User: The target is thymidine kinase from Carboxydothermus, possibly a single domain of it, and the binder is a 65-residue minibinder.

Target sequence: MGRIEVITGPMFSGKSEELVRRALRLMYAKKKVIAFHHALDNRFGHKKIVSRSGFELESYPVQNFAFEVIWDLAKDYDAVLVDEAQFFSDELVDTCLNLRRRSKIVVVSGLDLDVYENPFGPMPKLLALADRVDKLKAVCFECGEEATISYRLSGEKEQIVVGDKNYIALCYRCYYAKKKEER

Starting binder: NLEELMLRKQRKFENEMAYAFTDFYMKNRGLPPEEHEKKEAAFLKKMEKKTEEFEKEMEELKKQQ

Structure prediction before any mutation:
């Protein structure tokens, strides 16, 4: 039977590592797996990923509205994985629902909130519709407690700013303390 | 309306790009790393040019309204 699983959490919470872990488990269960990611992270073609056992999970770049390729390729696979889902349009929701109807296993990884604690892309709807949800935590950069917020160190105000080096993870207490310092 | 036209063009462009990227990586799977890197560099340059041309097209459409 088809299902939708969602992995979410702030930056540095291990979302992509968990996505790869699930891919490997599906492959051990004799499932064919295909992975996609939002092209924004790989505008010039970077890709991923080697497991501890030496298996490589190839991921294909897809932009905001490029769901026809996902449809065409998914017919030959048992499971469809989508990384950085927050960058996609809301059409990803319908795509996931239709894949589930076709008995596909769908695993989505992404940020639920942006750095301003606003809902990010299709993630809130996916969280509501998922058959399984895992909200991962990072380690707070300031205090070491569980962190749920991605905090931008650089001054850009756009919702999307690429580059892990520009961010830390914070718990909410340290986050609001830092916001007060900036004022 | 302009918003619907622009969305339709964006959707078409993005699907064309996605097919090109998936086709490139699937066809070149298993190449020696040096050959793969050379072909990838050329491919990415081509795709960057296509993106720039599309962005110019979309800006021109905005100016007409």
């Amino acid at each position: 039977m088809g299902r939708i699983e969602v992995i979410t959490g702030p930056m540095f919470s291990g979302k992509s590592e968990e996505l790869v872990r699930r891919a490997l488990r599906l492959m051990y269960a004799k499932k064919k797996v295909i992975a996609f990611h939002h092209a924004l992270d790989n505008r010039f073609g970077h890709k991923k990923i080697v497991s501890r056992s030496g298996f490589e999970l190839e991921s294909y770049p897809v932009q905001n509205f490029a769901f026809e390729v996902i449809w065409d390729l998914a017919k030959d696979y048992d499971a469809v994985l989508v990384d950085e889902a927050q960058f996609f349009s809301d059409e990803l929701v319908d795509t996931c629902l239709n894949l589930r109807r076709r008995s596909k296993i769908v695993v989505v990884s992404g940020l639920d909130l942006d750095v301003y604690e606003n809902p990010f892309g299709p993630m809130p709807k996916l969280l509501a519709l998922a058959d399984r949800v895992d909200k991962l935590k990072a380690v707070c950069f300031e205090c070491g407690e569980e962190a749920t917020i991605s905090y931008r160190l650089s001054g850009e105000k756009e919702q999307i700013v690429v580059g892990d080096k520009n961010y830390i993870a914070l718990c909410y207490r340290c986050y609001y303390a830092k916001k007060k310092e900036e004022r | 309306n302009l918003e619907e036209l622009m969305l339709r063009k964006q959707r078409k462009f993005e699907n064309e790009m996605a097919y090109a990227f998936t086709d490139f990586y699937m066809k070149n799977r298993g190449l020696p790393p040096e050959e793969h890197e050379k072909k990838e560099a050329a491919f990415l340059k081509k795709m960057e040019k296509k993106t720039e041309e599309f962005e110019k097209e979309m800006e021109e459409l905005k100016k007409q309204q």

What does the site look like?

Reply: The target offers a strand bearing Glu58, Tyr60 and Pro61, a loop from Gln63 to Ala66, and a helix with Val69, Asp72 and Leu73. Glu91 and a loop around Phe44 flank them. The binder rests mainly on its first helix. All structures and binding outcomes here are predicted from modeled complexes, not measured.

User: The starting design is our incumbent until a mutant beats it. Binder Glu14 lies against target residues 63 to 65, hydrogen-bonding to their loop's backbone, and binder Tyr25 rests on target Tyr60. What is the expected effect of p.Glu14Asp + p.Tyr25His?

Reply: It is expected to diminish binding greatly, and no reliable complex emerges. Both side chains shrink, but this mutant cannot show which replacement is responsible.

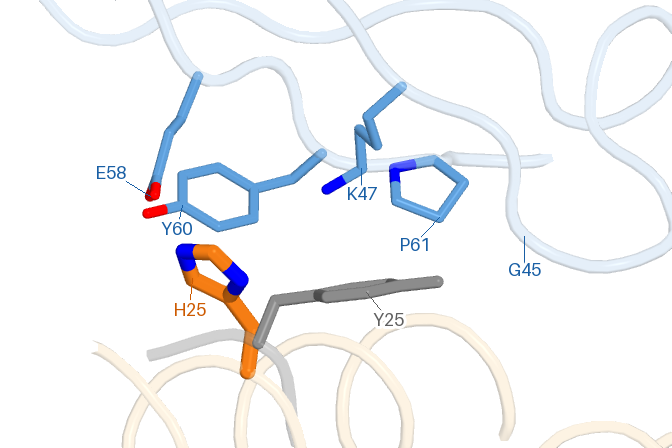
Binder p.Tyr25His overlaid on the earlier pose near target Tyr60 and Pro61, with the old side chain gray, the new one orange and target residues blue. Dashes in these pictures mark polar contacts in a single prediction; only those that persist from model to model count as bonds in the text.

User: Binder Arg11 lies on target Phe65 and forms a salt bridge with Glu91. Does p.Arg11Gln make a weaker binder?

Reply: Yes, a much weaker one is predicted, with no dependable placement. Glutamine is shorter and neutral, so losing the charge pair probably matters.

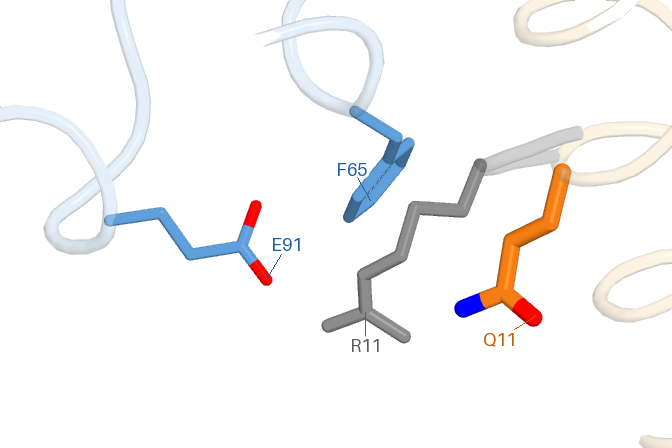
Binder p.Arg11Gln with target Phe65 and Glu91.

User: Back to binder Tyr25, on target Tyr60. Is p.Tyr25Met worse than the incumbent?

Reply: Yes, it is computed to be far worse, and its position is uncertain. Methionine is hydrophobic but has neither ring nor hydroxyl, which suggests that hydrophobicity alone is insufficient here.

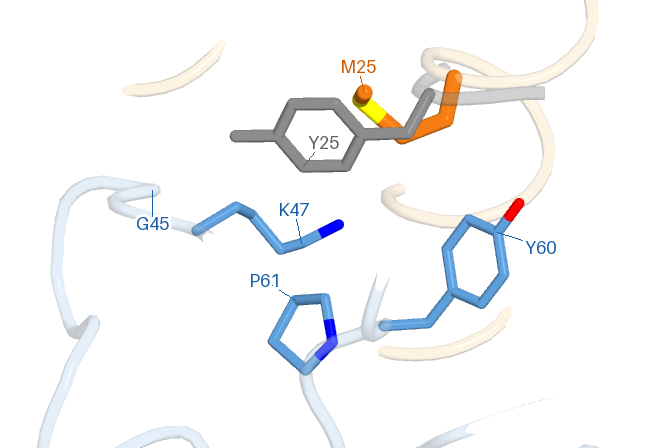
Binder p.Tyr25Met overlaid on the earlier pose near target Tyr60 and Pro61.

User: What should p.Glu14Asp do alone, where glutamate bonds to the backbone of target Asn64 and Phe65?

Reply: It is expected to have little effect, so the incumbent stays. Aspartate keeps the bond to target Phe65, gives up Asn64 and touches Ala66, apparently an even trade. That points toward His25 as the trouble in the earlier pair.

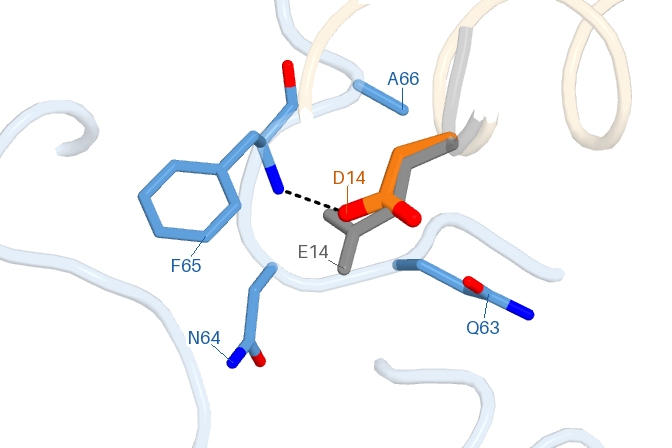
Binder p.Glu14Asp with target Gln63, Asn64, Phe65 and Ala66.

User: Binder Glu40 and Glu55, in the second helix, make no lasting target contact. Does p.Glu40Thr + p.Glu55Met weaken binding?

Reply: Yes, severely in the prediction, which finds no convincing complex. The contacts do not explain it. Altered charge or helix stability could be involved, and neither replacement can be singled out.

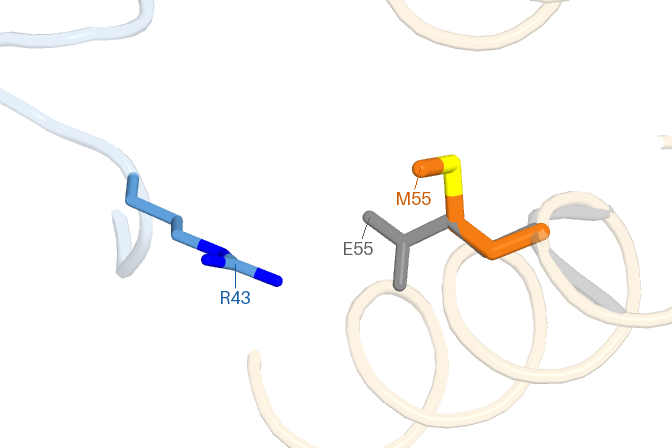
Binder p.Glu55Met overlaid on the earlier pose near target Arg43.

User: Binder Tyr19 covers target Val69 and Asp72 and hydrogen-bonds to the latter. Is p.Tyr19Val worse than the incumbent?

Reply: Yes, it is predicted to be much worse, without a trustworthy binding mode. Valine probably falls short of the target helix, and it has no hydroxyl to offer the aspartate.

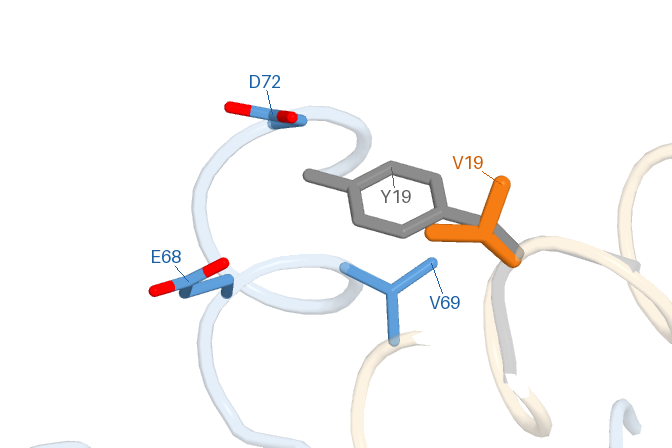
Binder p.Tyr19Val overlaid on the earlier pose near target Glu68, Val69 and Asp72.

User: Binder Arg29, in the loop, pairs with target Glu58 and hydrogen-bonds to Tyr60. What is expected from p.Arg29Phe?

Reply: Binding is expected to diminish sharply, with no reliable pose. A bulky hydrophobic ring may suit this polar spot poorly, so the lost bonds need not be the cause.

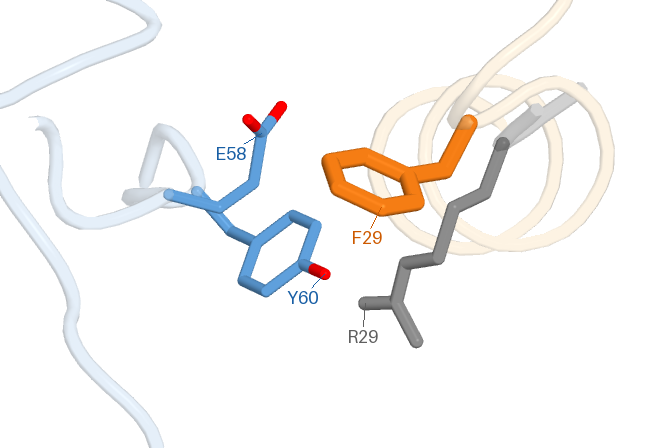
Binder p.Arg29Phe with target Glu58 and Tyr60.

User: Binder Ala18 sits against target Val69. Does p.Ala18Gly give a weaker binder?

Reply: Not weaker; it is predicted to be stronger, and becomes the incumbent. Gly18 only grazes target Pro61 and Val69, while binder Asn15 gains a hydrogen bond to the backbone of target Phe67. Glycine usually destabilizes a helix, but removing the methyl may let this one settle closer.

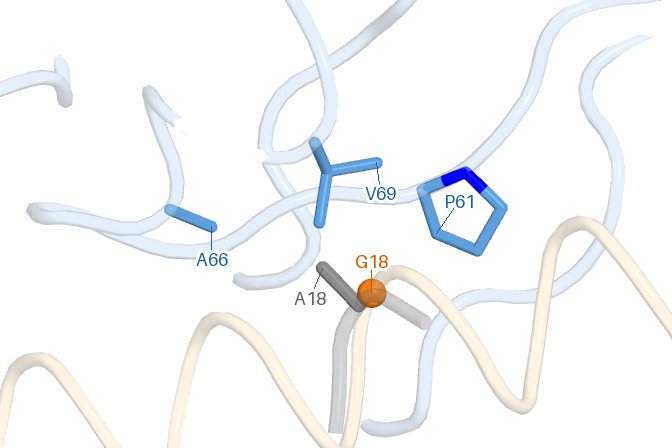
Binder p.Ala18Gly with target Pro61, Ala66 and Val69.

User: With Gly18 in place, binder Glu14 still bonds to the backbone of target Asn64 and Phe65. Is p.Glu14Asp worse than this incumbent?

Reply: No, it is computed to be better, and is carried forward. Aspartate again keeps the bond to target Phe65 and touches Gln63 and Ala66, while binder Phe21 leaves target Phe44. The same replacement was neutral before, so the shorter reach may suit a helix repositioned by Gly18.

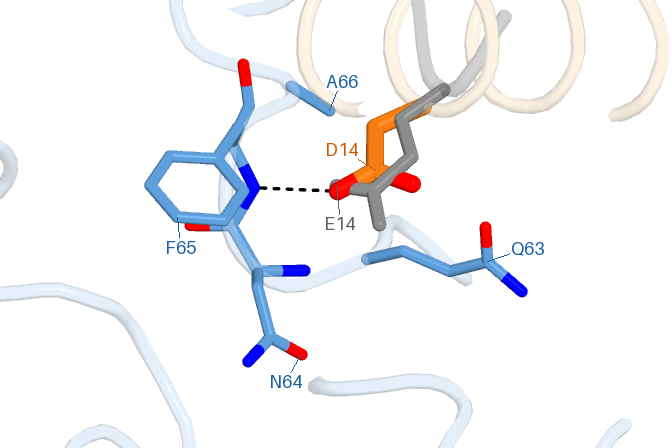
Binder p.Glu14Asp with target Gln63 through Ala66.

User: Binder Asn15 hydrogen-bonds to the backbone of target Phe65, Phe67, Glu68 and Val69, and binder Arg29 still holds target Glu58 and Tyr60. What is the expected effect of p.Asn15Met + p.Arg29Gln?

Reply: It is expected to diminish binding greatly. Met15 merely rests on target Glu68, and Gln29 hardly reaches its former partners. Methionine cannot reproduce the amide's backbone bonds, a plausible cause, though the two replacements are not separated.

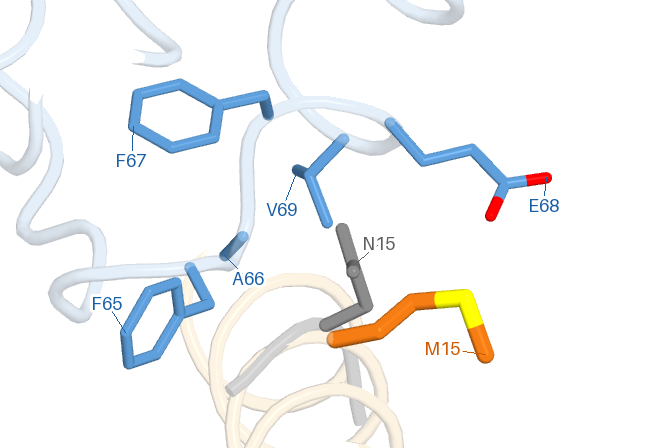
Binder p.Asn15Met with target Phe65 through Val69.

User: Binder Thr22 nestles against target Tyr60 and Leu73. Does p.Thr22Val weaken binding?

Reply: Not weaker, just about equivalent in the model, so it is not adopted. Valine has a similar shape and keeps both contacts, suggesting the hydroxyl is dispensable. Binder Phe21 regains target Phe44, while binder Tyr25 loses target Pro61.

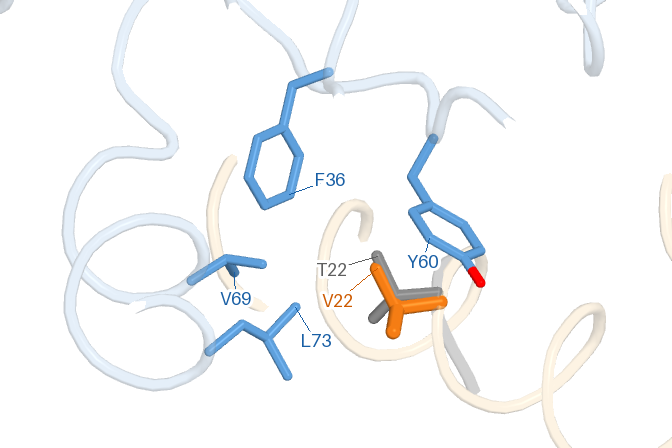
Binder p.Thr22Val with target Tyr60, Val69 and Leu73.

User: Binder Asp14 touches target Gln63 and Ala66 and bonds to the Phe65 backbone. Is p.Asp14Asn worse than the incumbent?

Reply: Yes, far worse by prediction, with no credible complex. The size barely changes, so the carboxylate seems important, perhaps because it accepts backbone hydrogen bonds more strongly than an amide.

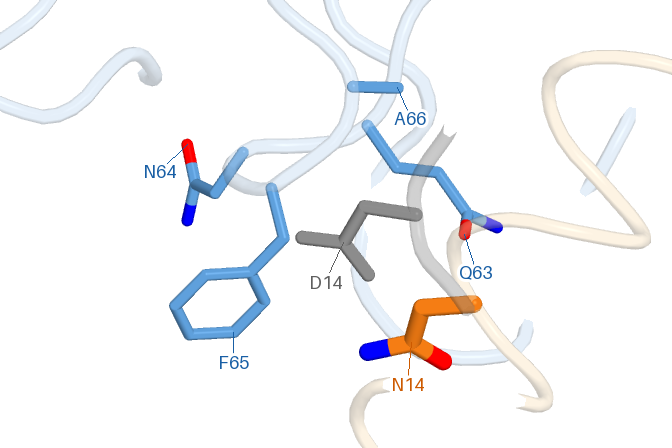
Binder p.Asp14Asn with target Gln63 through Ala66.

User: Binder Phe21 lies on target Pro61, and binder Thr22 on target Tyr60 and Leu73. What should p.Phe21Ala + p.Thr22Val do?

Reply: It is expected to enhance binding, and both replacements enter the incumbent. Each position keeps its contacts. Binder Met17 now meets target Phe44, and binder Tyr19 and Tyr25 gain hydrogen bonds to the backbone of target Glu68 and Phe44, respectively. Since Val22 alone was neutral, removing the ring probably allows a closer fit, though the two may cooperate.

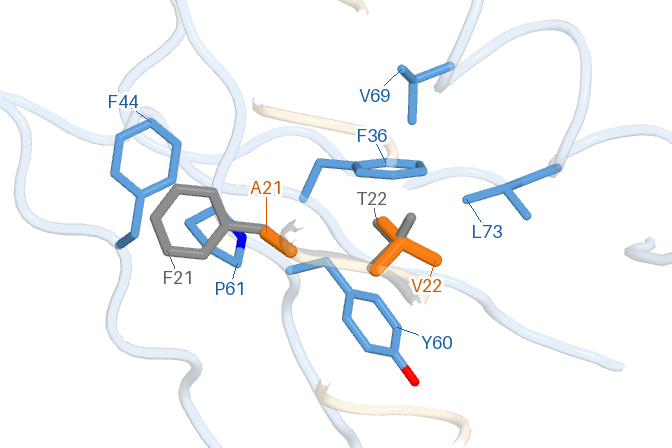
Binder p.Phe21Ala + p.Thr22Val with target Phe44, Tyr60, Pro61 and Leu73.

User: Binder Arg29 retains its salt bridge to target Glu58 and its bond to Tyr60. Does p.Arg29Glu make a weaker binder?

Reply: Not weaker, just roughly equivalent as modeled, and arginine stays. Glu29 makes no persistent target contact, so those bonds appear dispensable in this incumbent. That makes Met15 the likelier culprit in the earlier mutant containing Gln29.

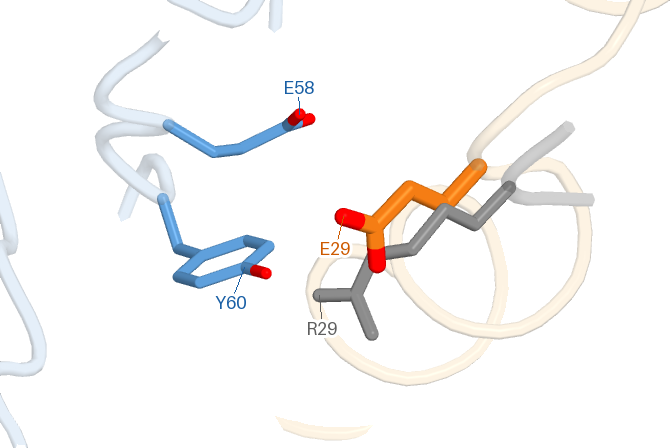
Binder p.Arg29Glu with target Glu58 and Tyr60.

User: Binder Ala21 touches target Pro61. Is p.Ala21Arg worse than the incumbent?

Reply: Yes, it is predicted to be much worse. Arginine still touches target Pro61, but binder Asn15 no longer nestles against target Val69, binder Met17 leaves target Phe44, and binder Tyr19 loses its bond to target Glu68. The long, charged side chain probably props the surfaces apart.

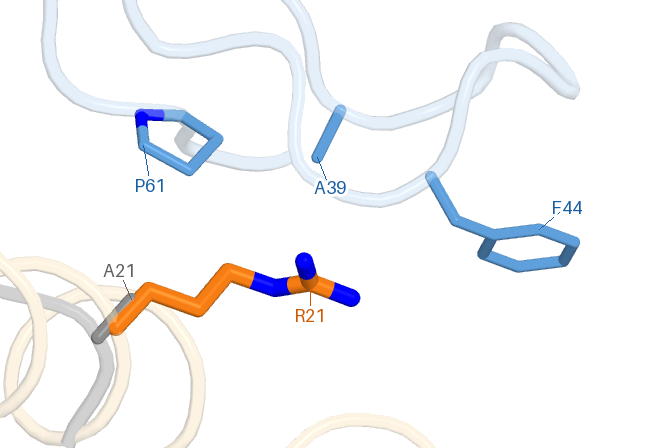
Binder p.Ala21Arg with target Ala39, Phe44 and Pro61.

User: Binder Asp14 bonds to the target Phe65 backbone, and binder Tyr19 to target Asp72 and the Glu68 backbone. What is expected from p.Asp14Pro + p.Tyr19Phe?

Reply: Binding is expected to diminish greatly. Both residues still touch the target, but their hydrogen bonds vanish. Binder Leu7 and Gln10 also leave target Phe65, and binder Asn15 loses its bond to target Val69. Proline may distort the helix and phenylalanine lacks the hydroxyl, so either could be responsible.

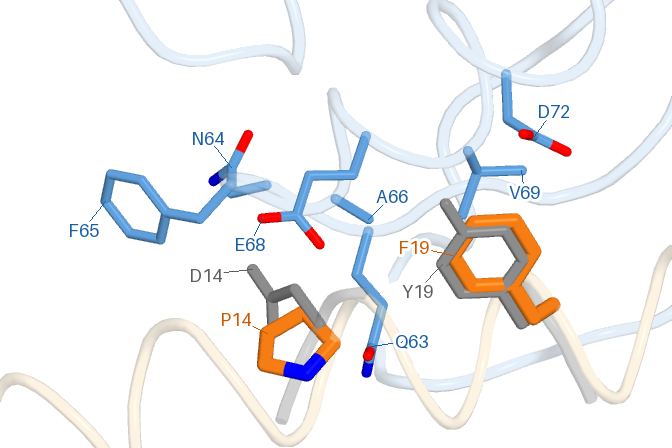
Binder p.Asp14Pro + p.Tyr19Phe with target Gln63 through Ala66, Glu68, Val69 and Asp72.

User: Binder His36, in the second helix, just brushes target His46. Does p.His36Thr weaken binding?

Reply: Not weaker, just about equivalent in the prediction, and the incumbent stands. Threonine makes no lasting contact, suggesting that the histidine's light touch contributes little.

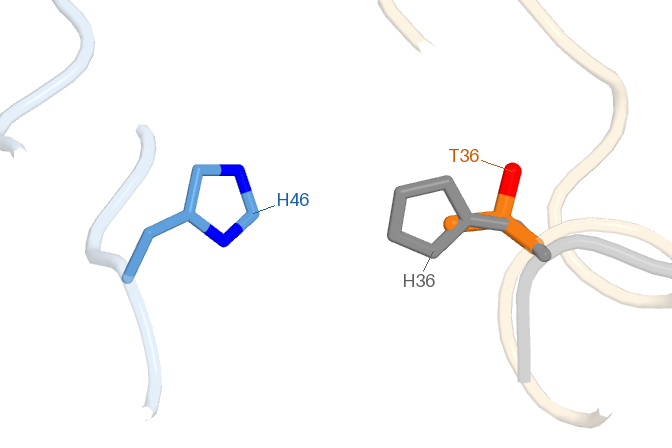
Binder p.His36Thr with target His46.

User: Which design is best overall?

Reply: The one carrying p.Glu14Asp + p.Ala18Gly + p.Phe21Ala + p.Thr22Val. It is predicted to bind far better than the starting design, with a confidently modeled interface.

Final binder: NLEELMLRKQRKFDNEMGYAAVDFYMKNRGLPPEEHEKKEAAFLKKMEKKTEEFEKEMEELKKQQ

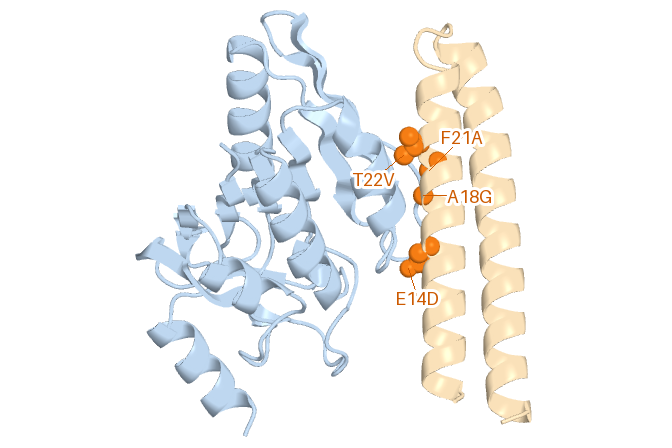
The whole final complex, with the target pale blue, the binder pale orange and side chains that differ from the start as orange spheres.

User: What does this target want from a binder?

Reply: The predictions favor a helix that fits closely and hydrogen-bonds to the target's backbone. On the binder, that means a carboxylate at 14, preferably aspartate once Gly18 is present, and probably asparagine at 15, both addressing target Phe65 through Val69. Binder Arg11 pairs with target Glu91, Tyr19 reaches target Asp72, and Tyr25 spans target Tyr60 and the Phe44 loop.

Between these anchors, small residues are favored: glycine at 18, alanine at 21, and valine or threonine at 22 against target Tyr60 and Leu73. Binder positions 29 and 36 look more forgiving, although phenylalanine at 29 fares badly.

The predictions argue against neutralizing binder positions 11 or 14, replacing either anchoring tyrosine with a nonaromatic residue, or crowding position 21. They also call for caution with the second helix's glutamates, which may matter even without touching the target.